Researcher: A lone phenylalanine sits among the aliphatic and polar residues of this site on the macro domain-containing protein from Postia placenta. The binder is a nanobody, numbered sequentially along its chain.

Target: MYIFLSQYTIAKDANAGVQLAAMERNPSVASLLQGATQPAVAGIRASRPSVRVHIVGYRAWSYLMYTHPERGGLTVEEAAIALTSVIRRAHVDLVGMICMPGGLQLGPMGITFEQLFLVEVHQVSRASIRLTLAYETST

Starting nanobody: QLQLVESGGGLVQAGGSMRLSCAASGFSSNDPMGWHRQAPGKQRELVAKISGGSTTYDDSVKGRFTISRDNTKNTVYLQMNSLKVEDTAVYYCAALTYVGGRLTAYWGQGTQVTVSS

Folding the sequences together gives this model.
Amino acid sequence: MYIFLSQYTIAKDANAGVQLAAMERNPSVASLLQGATQPAVAGIRASRPSVRVHIVGYRAWSYLMYTHPERGGLTVEEAAIALTSVIRRAHVDLVGMICMPGGLQLGPMGITFEQLFLVEVHQVSRASIRLTLAYETST
Amino acid sequence: QLQLVESGGGLVQAGGSMRLSCAASGFSSNDPMGWHRQAPGKQRELVAKISGGSTTYDDSVKGRFTISRDNTKNTVYLQMNSLKVEDTAVYYCAALTYVGGRLTAYWGQGTQVTVSS
Repeated sequence: MYIFLSQYTIAKDANAGVQLAAMERNPSVASLLQGATQPAVAGIRASRPSVRVHIVGYRAWSYLMYTHPERGGLTVEEAAIALTSVIRRAHVDLVGMICMPGGLQLGPMGITFEQLFLVEVHQVSRASIRLTLAYETST
Repeated sequence: QLQLVESGGGLVQAGGSMRLSCAASGFSSNDPMGWHRQAPGKQRELVAKISGGSTTYDDSVKGRFTISRDNTKNTVYLQMNSLKVEDTAVYYCAALTYVGGRLTAYWGQGTQVTVSS
């Protein structure tokens, strides 16, 4: 089974998601994911698909992620680890940018990386995927 | 409370056998669970995983190690046979479960396994 992306960016409440900080701290926990050894996003054939993140109030953000096509692409485990790194980069980059009024502010005074969950990975084309992120609230 | 507690580690001679236990208080029988190990100077790695009725093994341990779950005791076991010096490591029990709608990782404290030649 694959982790699938909805078309939404960060949601205020998540029903399910992979805790990114836990993956970053101990990447081997990704081996416990359902289908960990199976191909991730099996329809993507590009060697460097665009990974897209759009958080309310920020410019659209993207990154070209290498999928190792020589090995048949990333497994679910490998994708979870790689996407964790990509999302860390997105958070670092976006924290340095202006959040427009009404946006979801990132950073030490807003949503931290430790609050983030990867809910779904959605293939939007042969060469691009979109991530659905969620954050933990104190409700 | 959700808690993982490993036991059963120790010293064993090469070719020997050992069984590790992980008491998994508060976890569901459907929660993915696994044994990981970390040798000195190396990254922590998956050894064996059980999820529902499915099991998965690292290639280095296939045919020698068996993971099993006893749902009546809430315990996951790792039976290790034909042990090699290369199996020397700290062994960790790990689980993924939903807490408040989030898939959250849990680790035990680890148990040392030392295989002597």

Modeller: All the structures and binding effects here are computed, and only experiments could confirm them.

Researcher: What does A105Y, in the binder's CDR3, do?

Modeller: It ranks worse than the start. A methyl group becomes a bulky aromatic side chain, but neither design has a reliable placement on the target, so contacts cannot explain the result.

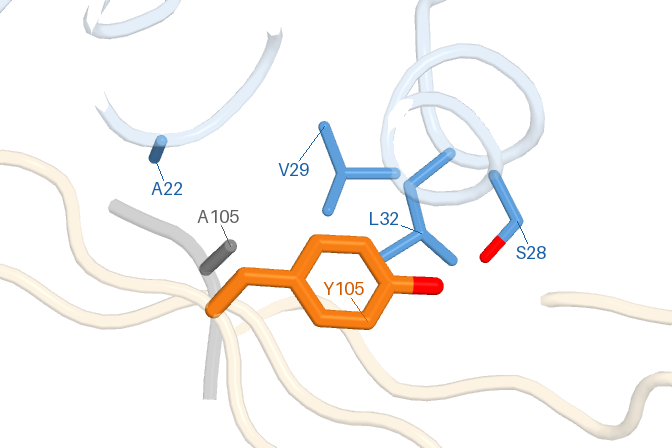
A105Y, with the old side chain gray, the new one orange, and target Ala22, Ser28, Val29 and Leu32 blue. Only one of the repeated predictions is pictured each time, with dashes for its possible hydrogen bonds; only those that persist from model to model count as bonds in the text.

Researcher: And A94V with T104F, both in CDR3?

Modeller: Predicted affinity falls relative to the start. Both replacements add hydrophobic bulk, but their effects cannot be separated, and the pose remains uncertain.

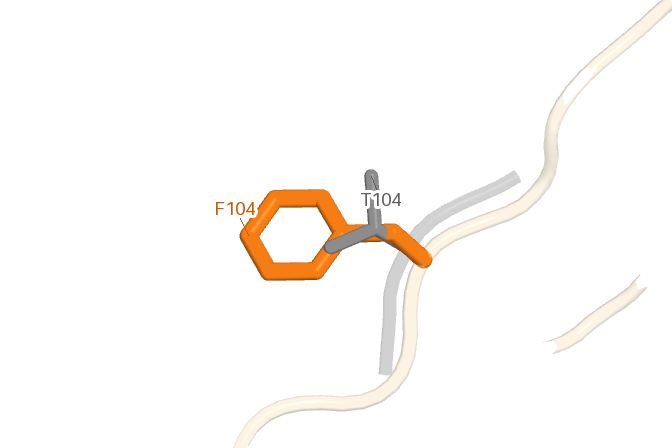
T104F, with the old binder laid onto the new pose and no target residue near enough to draw.

Researcher: What about R102S with A105G, in the same loop?

Modeller: That variant underperforms the start in silico. It loses a positive charge and a methyl group, with no dependable contacts to show which matters.

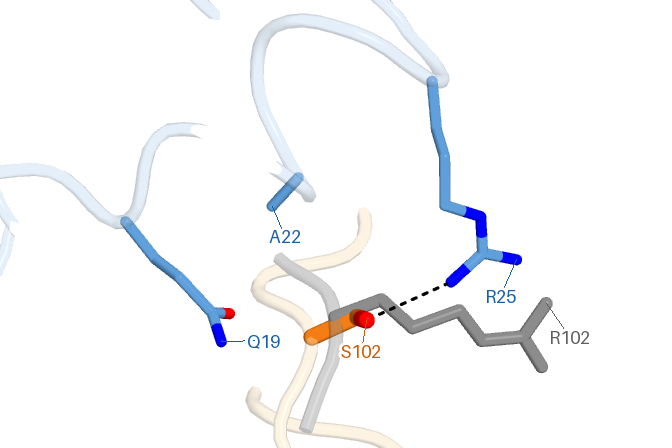
R102S near target Gln19, Ala22 and Arg25, with the old binder overlaid on the new pose.

Researcher: Suppose R102S comes with Y98W instead?

Modeller: This also ranks below the start. CDR3 gains a larger ring and again loses its arginine, but the shared replacement is not isolated, and the binding geometry is unresolved.

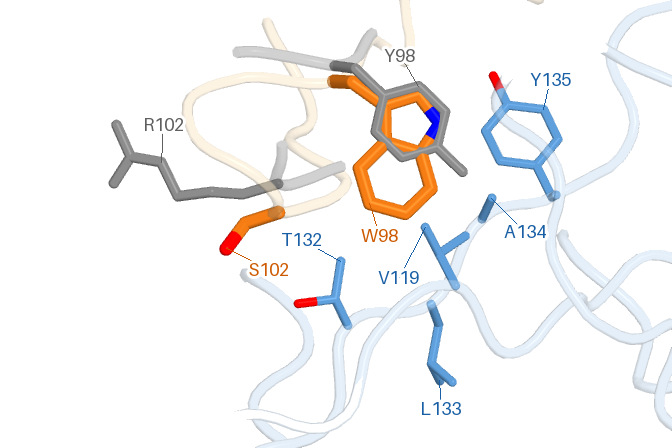
Y98W and R102S with target Val119, Thr132, Leu133 and Tyr135, the old binder superimposed on the new pose.

Researcher: How does K49S fare in CDR2?

Modeller: It is a poorer predicted binder than the start. Lysine's reach or charge may be useful, though neither pose is firm enough to tell.

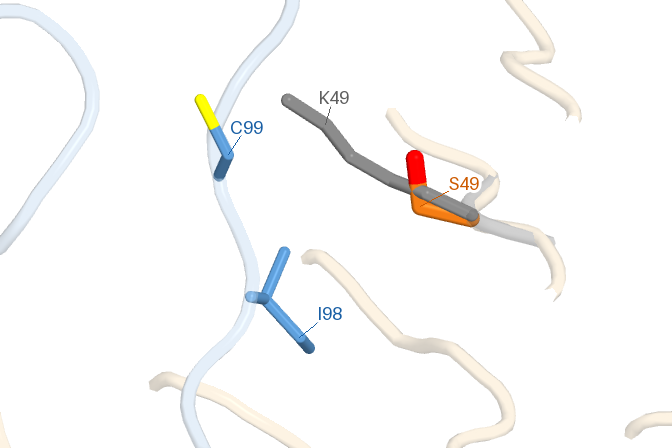
K49S near target Ile98 and Cys99, with the old binder laid onto the new pose.

Researcher: And L96E in CDR3?

Modeller: It ranks lower than the start. Glutamate is costly to bury where leucine is not, which is a possible reason, but no trustworthy contacts confirm it.

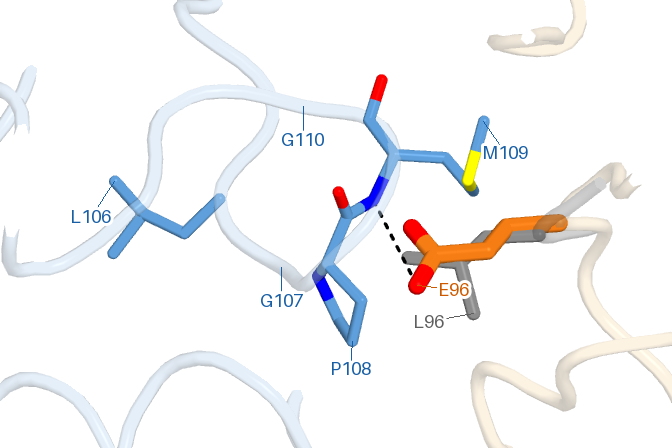
L96E beside target Leu106 through Gly110, with the old binder overlaid on the new pose.

Researcher: What happens with G34R in CDR1?

Modeller: Predicted affinity falls against the start. A long, charged side chain appears where there was none, and the uncertain placement leaves the cause open.

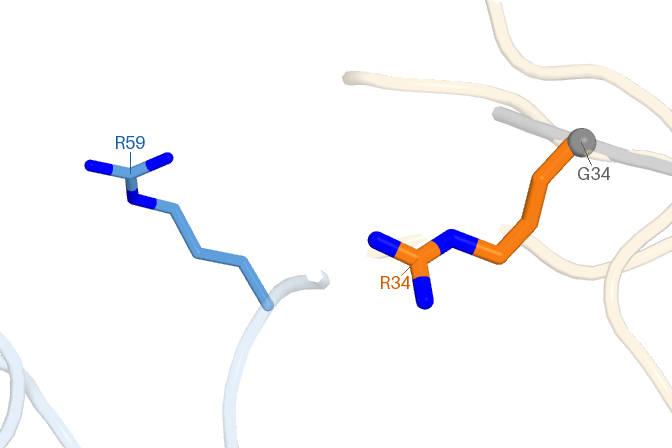
G34R near target Arg59, with the old binder superimposed on the new pose.

Researcher: What about P32M in CDR1 with G100L in CDR3?

Modeller: The pair ranks worse than the start. Replacing proline and glycine could alter both loops' shapes, but there is no reliable interface to interpret.

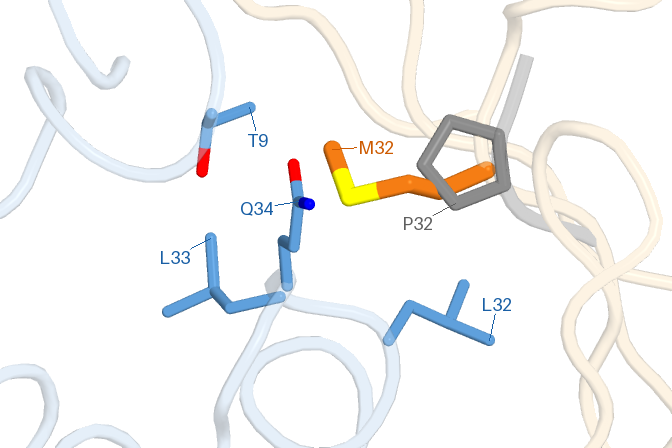
P32M with target Thr9, Leu32, Leu33 and Gln34.

Researcher: And A105G alone?

Modeller: It underperforms in silico, so the start remains the best design so far. Contacts are again uncertain, but with both glycine and tyrosine ranking lower, this position seems to prefer a small side chain.

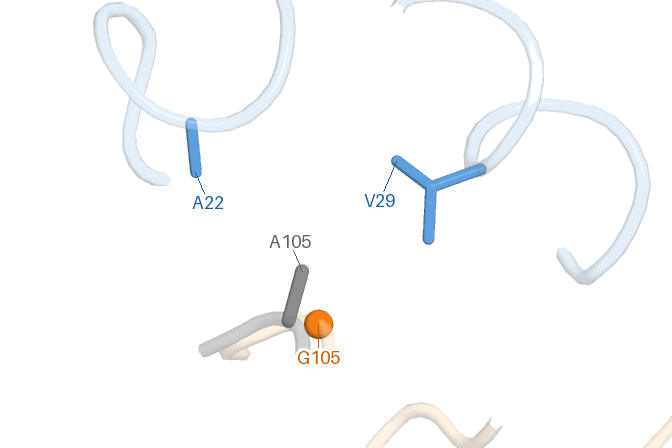
A105G with target Ala22 and Val29.

Researcher: What does T104L do in CDR3?

Modeller: It ranks far better and is carried forward as the best design so far. With threonine there is no settled pose, whereas the binder's Leu104 rests against Gln19 and Phe117 in the target's strands. Leucine plausibly offers the reach and nonpolar surface to meet that aromatic ring. Phenylalanine at this position came paired with A94V, so its own fit is unknown.

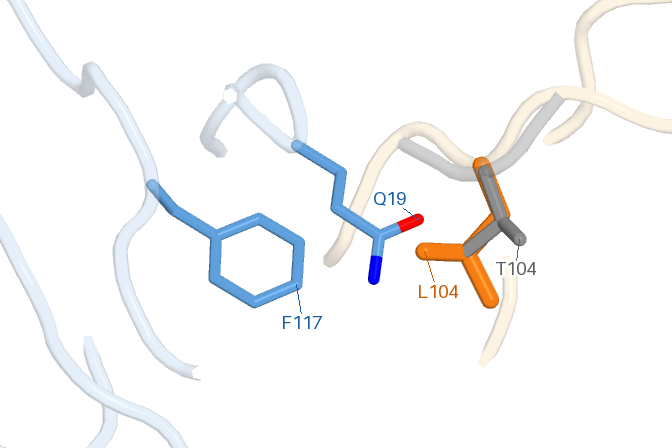
T104L with target Gln19 and Phe117.

Researcher: On that background, what about G34L in CDR1 with K49I in CDR2?

Modeller: Predicted affinity falls sharply. Beforehand, the binder's Gly34 grazes target Leu32, while its Lys49 lies against that leucine and hydrogen-bonds to the backbone of target Ser31. Afterwards, the nanobody cannot be placed reliably. Isoleucine's side chain cannot make that bond, and the new leucine may crowd the interface, so either could be responsible.

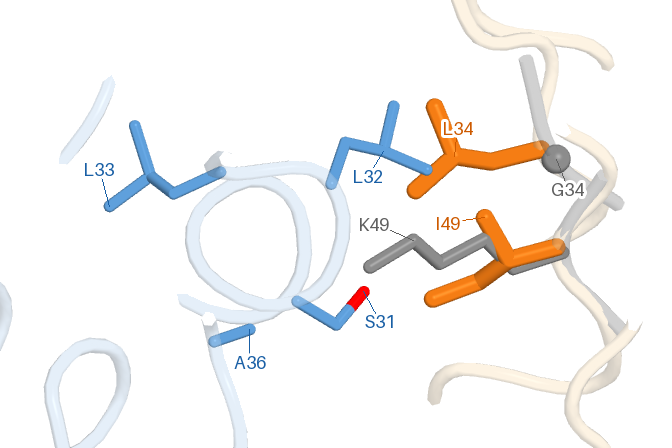
K49I and G34L with target Ser31, Leu32, Leu33 and Ala36, the variant laid onto the earlier design's pose.

Researcher: And M33I in CDR1 with G101D in CDR3?

Modeller: This is a far better predicted binder than T104L alone, and both replacements join the best design so far. Binder position 33 only brushes target Leu32, before and after. The binder's Gly101 skims target Ala14 through Gly17, whereas Asp101 makes a backbone-to-backbone hydrogen bond with Gly17, a strand residue. Since that bond does not use the side chain, aspartate may help by restricting a flexible loop. Neither replacement can take sole credit.

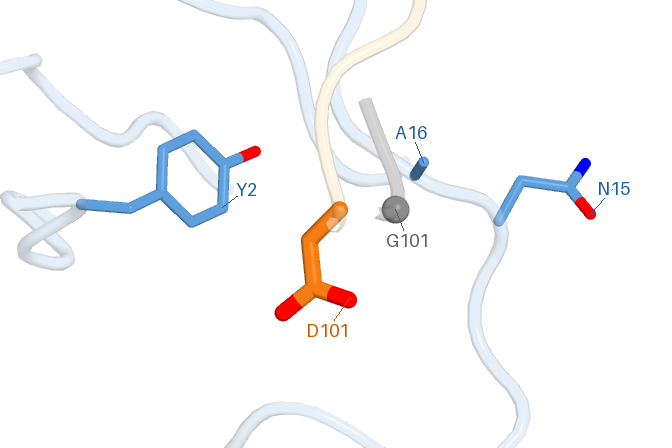
G101D with target Tyr2, Asn15 and Ala16.

Researcher: How do A95V and R102P fare together in CDR3?

Modeller: They rank far below the best design so far. There, the binder's Ala95 lightly touches target Leu32, and its Arg102 packs against target Phe117 and Glu136, forming a salt bridge with the glutamate. The variant has no dependable pose. Proline removes the charge and constrains the backbone, which could explain the loss, though valine's bulk may contribute.

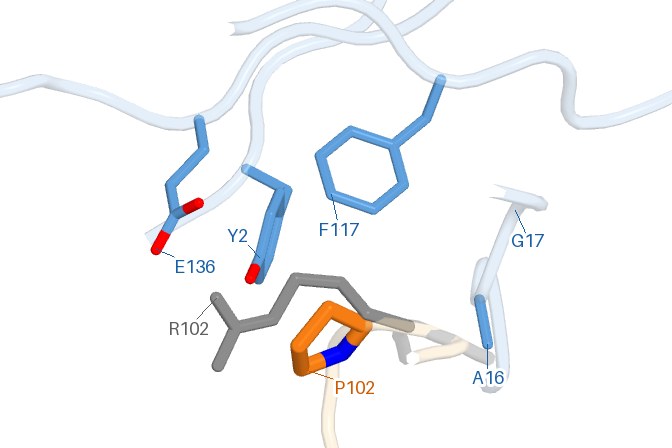
R102P with target Tyr2, Ala16, Gly17, Phe117 and Glu136.

Researcher: What about L96Y?

Modeller: It underperforms by a wide margin in silico. The binder's Leu96 nestles against target Val29, Leu32 and Leu33, and with tyrosine the placement becomes uncertain. A rigid ring with a polar tip probably fits this aliphatic patch poorly.

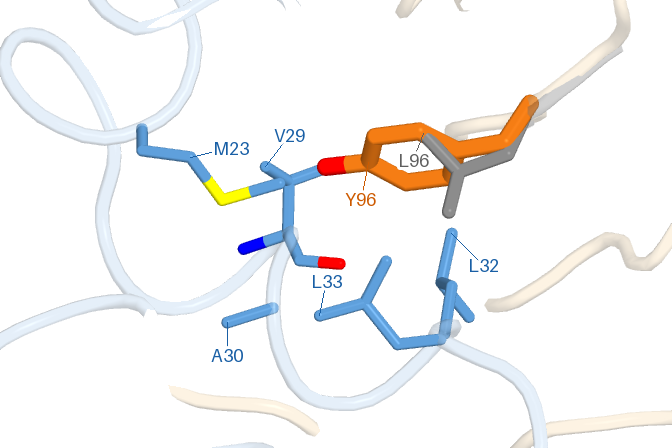
L96Y with target Met23, Val29, Leu32 and Leu33, the variant overlaid on the earlier design's pose.

Researcher: And P32S with L96D?

Modeller: The result is a much poorer predicted binder. The binder's Pro32 and Leu96 both lie against target Leu32 beforehand, and no clear pose survives the change. Polar groups probably suit this hydrophobic surface badly, consistent with L96E, although these two replacements are not separated.

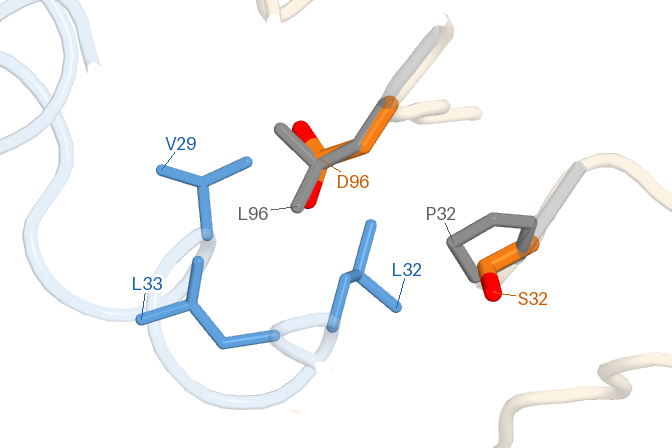
L96D and P32S with target Val29, Leu32 and Leu33, the variant superimposed on the earlier design's pose.

Researcher: What does A105W do?

Modeller: It ranks far lower than the best design so far. The binder's Ala105 sits against target Val29, while the tryptophan variant lacks a credible placement. A methyl-sized space would fit all the results here: tyrosine and tryptophan would overfill it, and glycine would leave it empty.

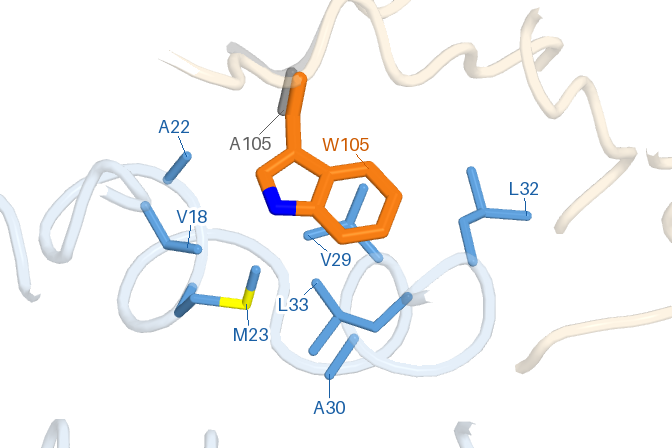
A105W with target Val18, Ala22, Met23, Val29 and Leu32, the variant laid onto the earlier design's pose.

Researcher: Which design is best overall?

Modeller: The one carrying M33I, G101D and T104L. It ranks far better than the start, and its interface is predicted with moderate confidence.

Final nanobody: QLQLVESGGGLVQAGGSMRLSCAASGFSSNDPIGWHRQAPGKQRELVAKISGGSTTYDDSVKGRFTISRDNTKNTVYLQMNSLKVEDTAVYYCAALTYVGDRLLAYWGQGTQVTVSS

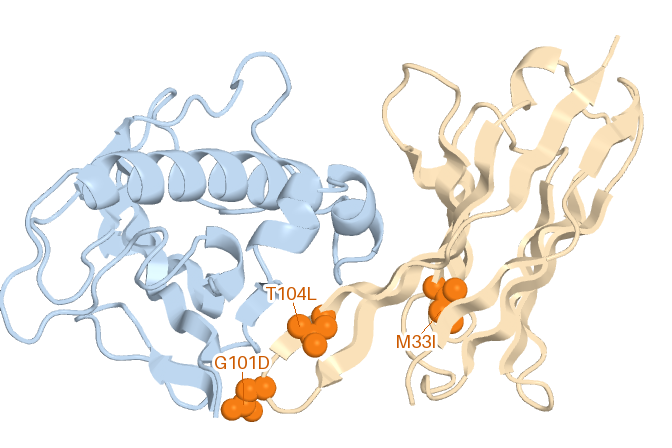
The whole final complex, with the target pale blue, the binder pale orange, and the side chains changed by M33I, G101D and T104L as orange spheres.

Researcher: So what does this target want from a binder?

Modeller: Along the target's strands, the predictions favor leucine at binder position 104, against Gln19 and Phe117, which is the one gain traced to a single replacement. They also favor the binder's Asp101 and Ile33 as a pair. The backbones of binder Asp101 and Leu103 hydrogen-bond to target Gly17, and the binder's Arg102 supplies a positive charge for target Glu136.

Around the target's helical Val29 and Leu32, they favor compact nonpolar packing from the binder's Pro32, Leu96 and Ala105, with its Lys49 reaching the backbone of target Ser31. The framework also makes contacts, though no variant tests them: His36 and Arg44 hydrogen-bond to target Ser28 and Asn26 respectively, Leu46 meets target Ser31, and Trp107 lies against target Asn26 and Val29.

In the binder, the predictions disfavor an acid or tyrosine at 96, large rings or glycine at 105, arginine at 34 and loss of lysine at 49. Replacing Pro32 or Arg102, or putting leucine at 34, also looks unfavorable, but that evidence comes only from paired replacements.